# Fitting a nanobody to the helices and loop of a Rhodococcus SDR

How does a binder cover a surface that is greasy in places and charged in others? This site, on a short-chain dehydrogenase/reductase (SDR) from Rhodococcus, mixes helical leucines and valines with arginine and glutamate, beside a loop whose backbone offers hydrogen bonds. Every structure and binding outcome below was computed, not measured.

Target sequence: MSSLPDADVEALTVKAARVHRSLSQLRGRATSRDGDVTIEVSIDGRITKMVVLQGFSRTSPDAVAVVIARTHSEALADAEAAASEVRRELTQDYRVARIVDRIAAEGPSLHVDNNWTNDRKSIYDKW

Starting nanobody (VHH): QVQLVETGGGLVQPGGSLRLSCTASGFTSVFSSDYWVRQAPGKGLEWLSEIMVLLGTTSYADSVKGRFTISRDNAKNTLYLQMNSLQPDDTAVYFCAKGNWFLAPSPGGLDYWGQGTQVTVSS

Numbering runs sequentially along each chain, without an antibody scheme. Each step mutated the best design so far, the incumbent, and was ranked against it. Mutations always refer to the binder.

## Step 1: L54N

Versus the incumbent, L54N was predicted to be the weaker binder. In CDR2, L54 had rested against the target's V96 and I99, and with asparagine no reliable pose emerged. A polar amide probably suited this hydrophobic patch poorly, and leucine stayed.

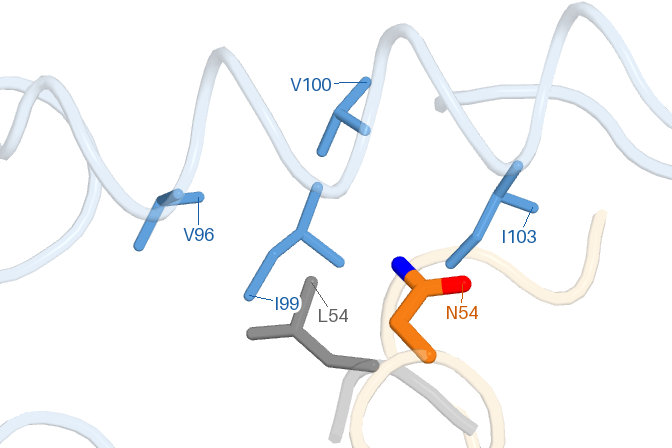
L54N overlaid on the earlier pose, with the old side chain gray, the new one orange, and target V96, I99, V100 and I103 blue. These views use one predicted model apiece and draw its polar contacts as dashes; some don't hold up in repeat predictions, and the text doesn't count them.

## Step 2: N100K

N100K seemed to help predicted binding and became the incumbent. This CDR3 asparagine had no steady partner, whereas lysine lay against target W116, plausibly thanks to its longer reach. Elsewhere, binder S29 gained a hydrogen bond to the target's D113 backbone, while binder F102 let go of target R87.

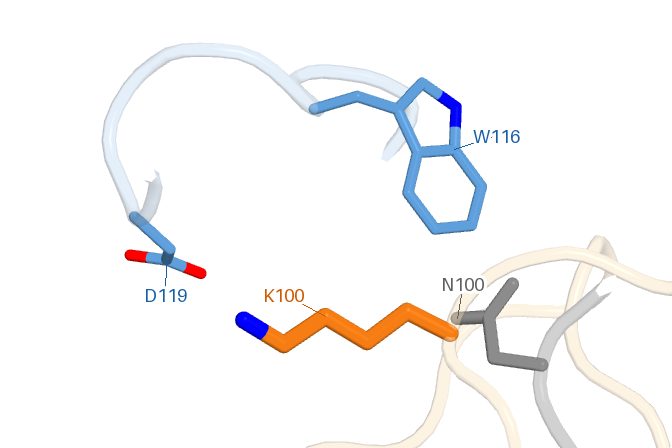
N100K beside target W116 and D119.

## Step 3: W101F

Modelling W101F suggested poorer binding, so it was set aside. Both CDR3 rings touched target L23, R87, L90 and T91, but phenylalanine traded W116 for V19. Losing the larger ring may have mattered in this setting, even though CDR1 gained backbone hydrogen bonds.

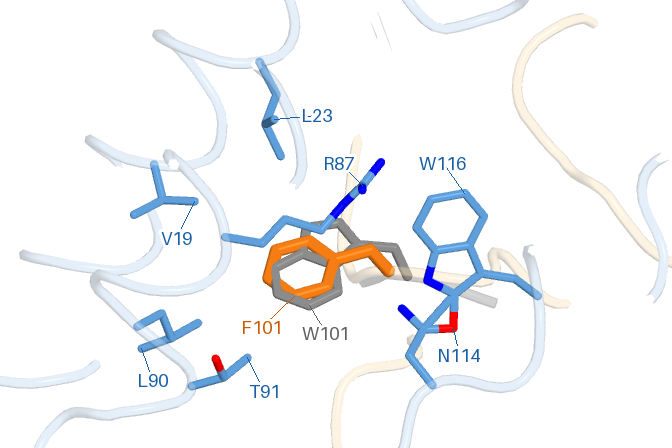
W101F among target V19, L23, R87, L90, T91 and W116.

## Step 4: F31S+F102E

F31S+F102E gave a far looser predicted binder, with no dependable pose. CDR1's F31 had covered target T91, V96, N114 and W116, and CDR3's F102 had met target A16 and L90. Polar replacements likely sacrificed that packing, though neither could be blamed alone.

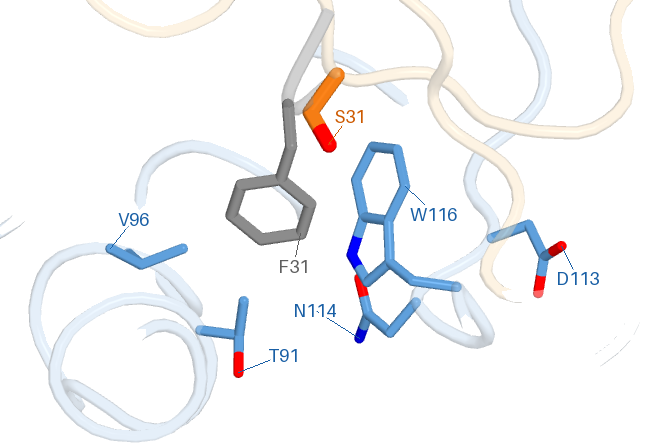
F31S overlaid on the earlier pose, near target T91, V96, N114 and W116.

## Step 5: V30P+A104S

V30P+A104S behaved as the incumbent's equal in the predictions and was not adopted. Proline in CDR1 kept valine's contact with target V100 but lost V112, and binder S29's hydrogen bond disappeared. Neither alanine nor serine at CDR3 position 104 steadily touched the target, perhaps explaining the tolerance there.

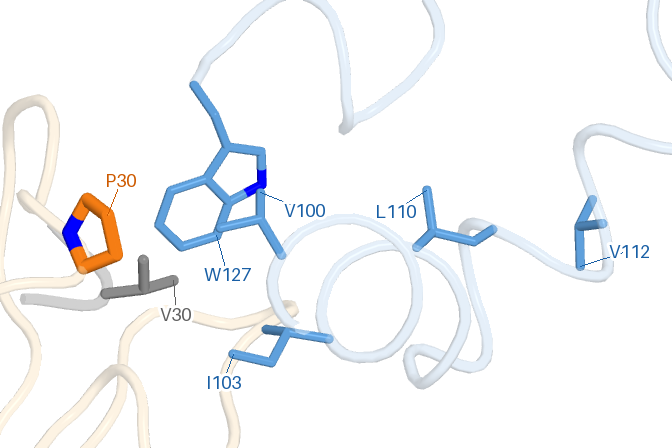
V30P near target V100, I103, L110 and V112.

## Step 6: F31I+L55Y

Against the incumbent, F31I+L55Y was predicted to bind far more weakly, and its placement was uncertain. Isoleucine removed the ring that had lain against target V96 and W116. Tyrosine added bulk where CDR2's L55 had met target L12 and T13. Either could have spoiled the fit.

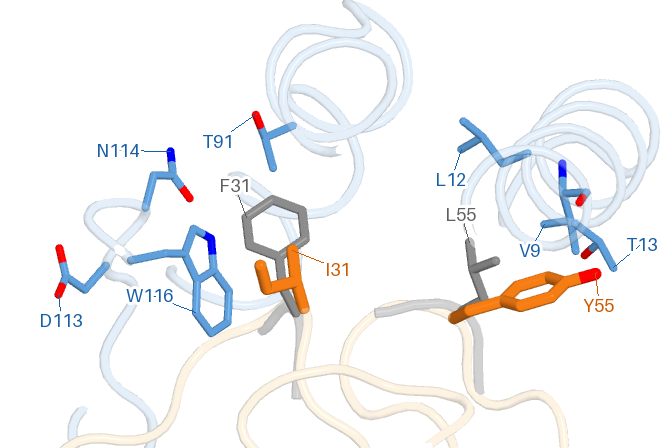
F31I+L55Y overlaid on the earlier pose, near target L12, T13, T91 and W116.

## Step 7: T28K+S29F

T28K+S29F seemed to hurt predicted binding badly, leaving no trustworthy pose. In CDR1, T28 had touched target L110, and S29 had hydrogen-bonded to the target's D113 backbone. Phenylalanine lacks serine's hydroxyl, and both larger side chains may have crowded the target loop.

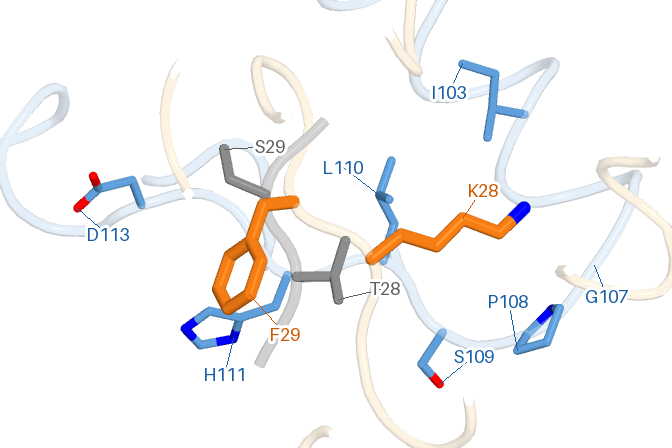
T28K+S29F along target S109, L110, H111 and D113.

## Step 8: L54I+K100N

The calculations for L54I+K100N suggested poorer binding. The pose moved, and isoleucine only grazed target I99, V100 and I103, where leucine had packed against V96 and I99. Asparagine gave up the contact with target W116. Undoing step 2 could explain the loss, leaving isoleucine's own effect unclear.

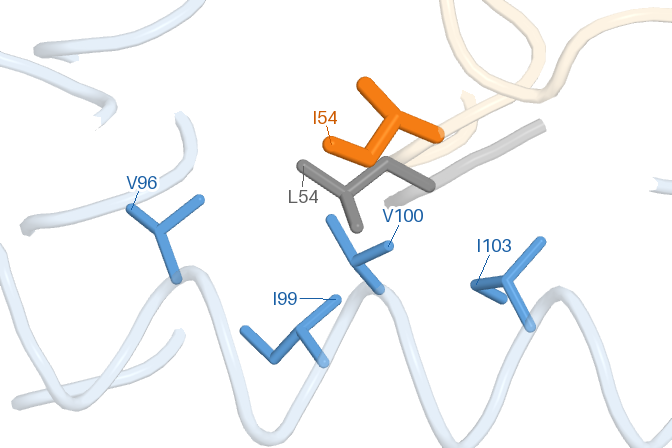
L54I facing target V96, I99, V100 and I103.

## Step 9: V53N+K100H

With V53N+K100H, the modelled binder was much looser and could not be placed reliably. CDR2's V53 had only brushed target I103 and L110, while binder K100 had leaned on target W116. Added polarity at 53 or shorter reach at 100 might have been responsible.

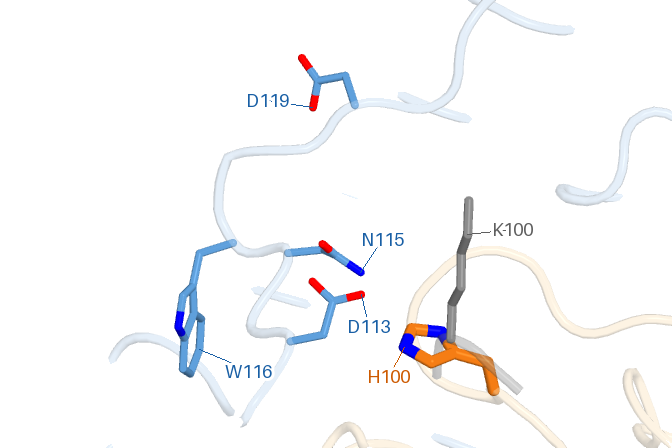
K100H near target D113, N115, W116 and D119.

## Step 10: F31W

F31W behaved as an equivalent binder in the predictions, so phenylalanine stayed. Tryptophan kept target T91, V96 and W116 and exchanged N114 for L90 and D113. Hydrogen bonds to the target loop were both gained and lost. The position apparently had room for either aromatic ring.

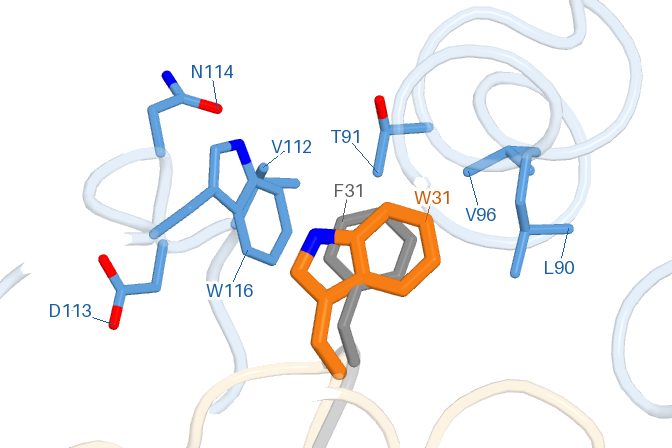
F31W among target L90, T91, V96, D113 and W116.

## Step 11: S29Q+V30W

Compared with the incumbent, S29Q+V30W was expected to be the weaker binder. Glutamine lost serine's hydrogen bond to target D113, while tryptophan added target I103 to valine's partners, V100 and V112. The pose shifted, and framework N74 and A75 lost their bonds to target S109, perhaps outweighing the extra packing.

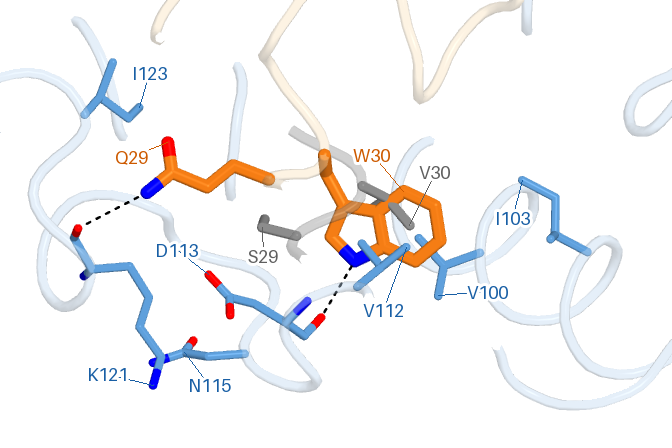
S29Q+V30W near target V100, I103, V112 and D113.

## Step 12: W101F+L103I

W101F+L103I appeared to help predicted binding and became the incumbent. Binder F101 lost target L23 and W116, kept R87, L90 and T91, and hydrogen-bonded to R87 through its backbone. Nearby in CDR3, L103 had packed against target H20, whereas isoleucine merely skimmed R87.

The pose shifted, and binder T28 and V30 paired backbones with target S109 and H111. W101F alone had formed those CDR1 bonds too, yet ranked worse. L103I therefore seemed to make the difference alongside F101, perhaps by letting CDR3 settle differently.

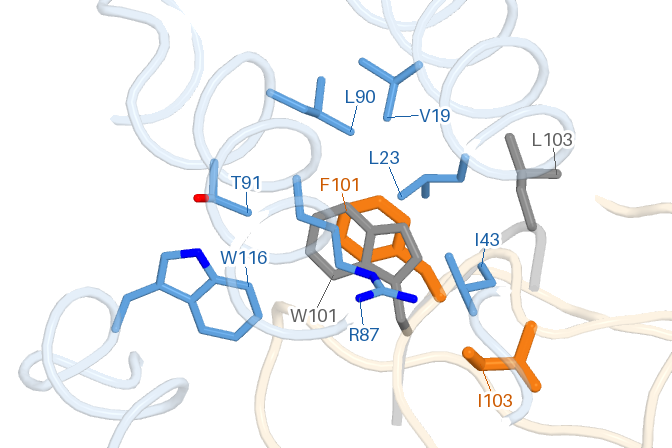
W101F+L103I among target L23, I43, R87, L90 and T91.

## Step 13: V53D+F102M

Modelling V53D+F102M suggested far poorer binding, with no convincing pose. Binder F102 had been nestled against target A16, V19, H20 and L23, where flexible methionine may have substituted badly for a ring. Aspartate also put a charge where V53 had grazed the target's hydrophobic I103.

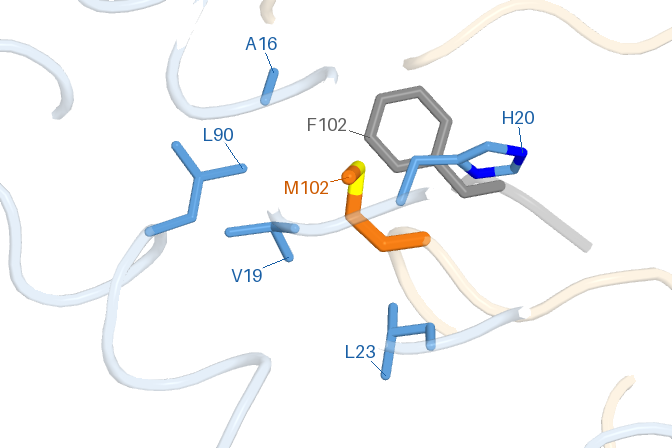
F102M against target A16, V19, H20, L23 and L90.

## Step 14: L55W

L55W produced a far looser predicted binder whose position was unresolved. Leucine had packed against target L12. Tryptophan is also hydrophobic, so size or shape was the likelier problem, consistent with the tyrosine variant in step 6.

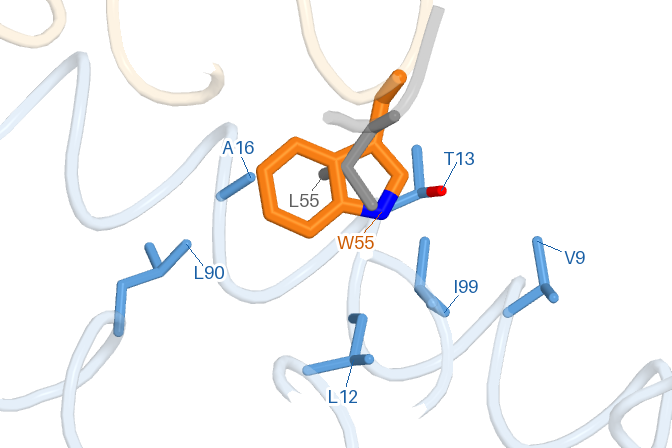
L55W near target V9, L12, T13 and A16.

## Step 15: V30I+I103A

V30I+I103A behaved as an improved binder in the predictions and became the incumbent. Binder I30 kept target A104 and the backbone bond to H111, trading V112 for the target's I103 and L110. Binder A103, like isoleucine before it, hardly touched target R87, but neighbouring F102 gained a backbone hydrogen bond to that arginine. Fuller CDR1 packing, a less crowded CDR3, or both may have helped.

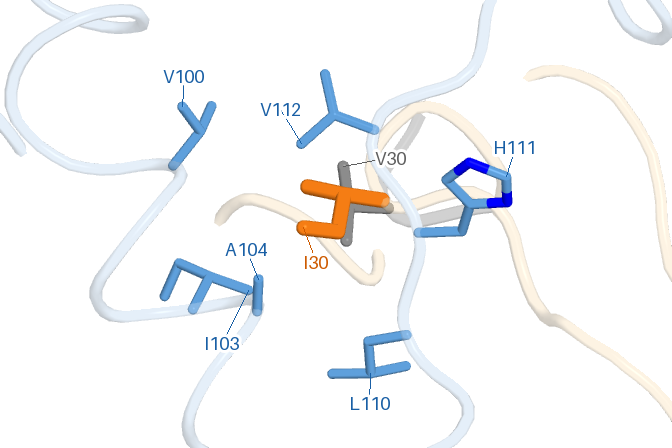
V30I among target I103, A104, L110, H111 and V112.

## Step 16: L55Q+K100H

Versus the incumbent, L55Q+K100H was predicted to be far weaker, without a credible pose. Binder K100 had by now formed a salt bridge with target E80 and lain along R87, a role that shorter, mostly neutral histidine would probably fill poorly. Glutamine also made the partner of target L12 polar, so the cause remained ambiguous.

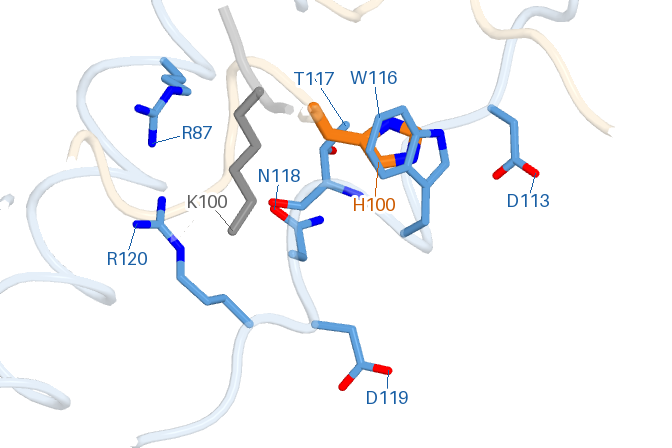
K100H overlaid on the earlier pose, near target R87, W116 and D119.

## The resulting design

The best design came from step 15 and carried V30I+N100K+W101F+L103A relative to the start. It ranked far above the start in predicted binding, with a confidently modelled interface.

Final sequence: QVQLVETGGGLVQPGGSLRLSCTASGFTSIFSSDYWVRQAPGKGLEWLSEIMVLLGTTSYADSVKGRFTISRDNAKNTLYLQMNSLQPDDTAVYFCAKGKFFAAPSPGGLDYWGQGTQVTVSS

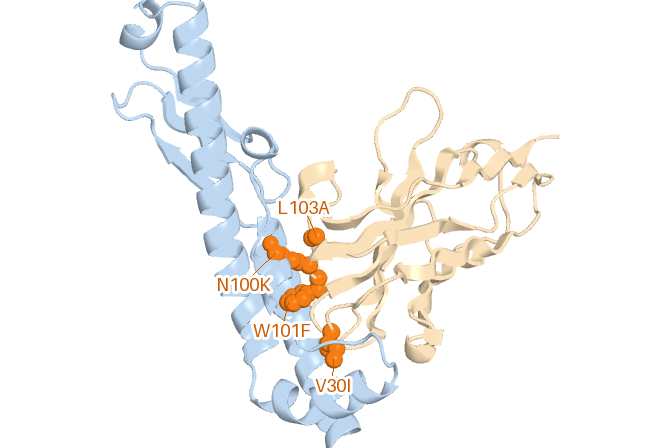
The final complex, with the target pale blue, the binder pale orange, and side chains that differ from the start as orange spheres.

## What this target wants from a binder

The predictions favored hydrophobic packing on the target helices: an aromatic ring at binder position 31, leucines at 54 and 55, and phenylalanines at 101 and 102. F101 was favored only once binder L103 had been replaced, and the best design had alanine there.

Polar contacts completed the interface. Lysine was preferred at binder position 100, finally pairing with target E80, while the CDR3 backbone bonded to target R87. CDR1 followed the backbone of target S109 and H111, with small residues at 28 and 29 and isoleucine at 30.

The predictions argued most directly against asparagine at binder position 54 and a bulky ring at 55. On the less certain evidence of paired mutations, they also disfavored polar residues at 53 or 55, histidine at 100, much larger side chains at 28 to 30, and removing the rings at 31 or 102.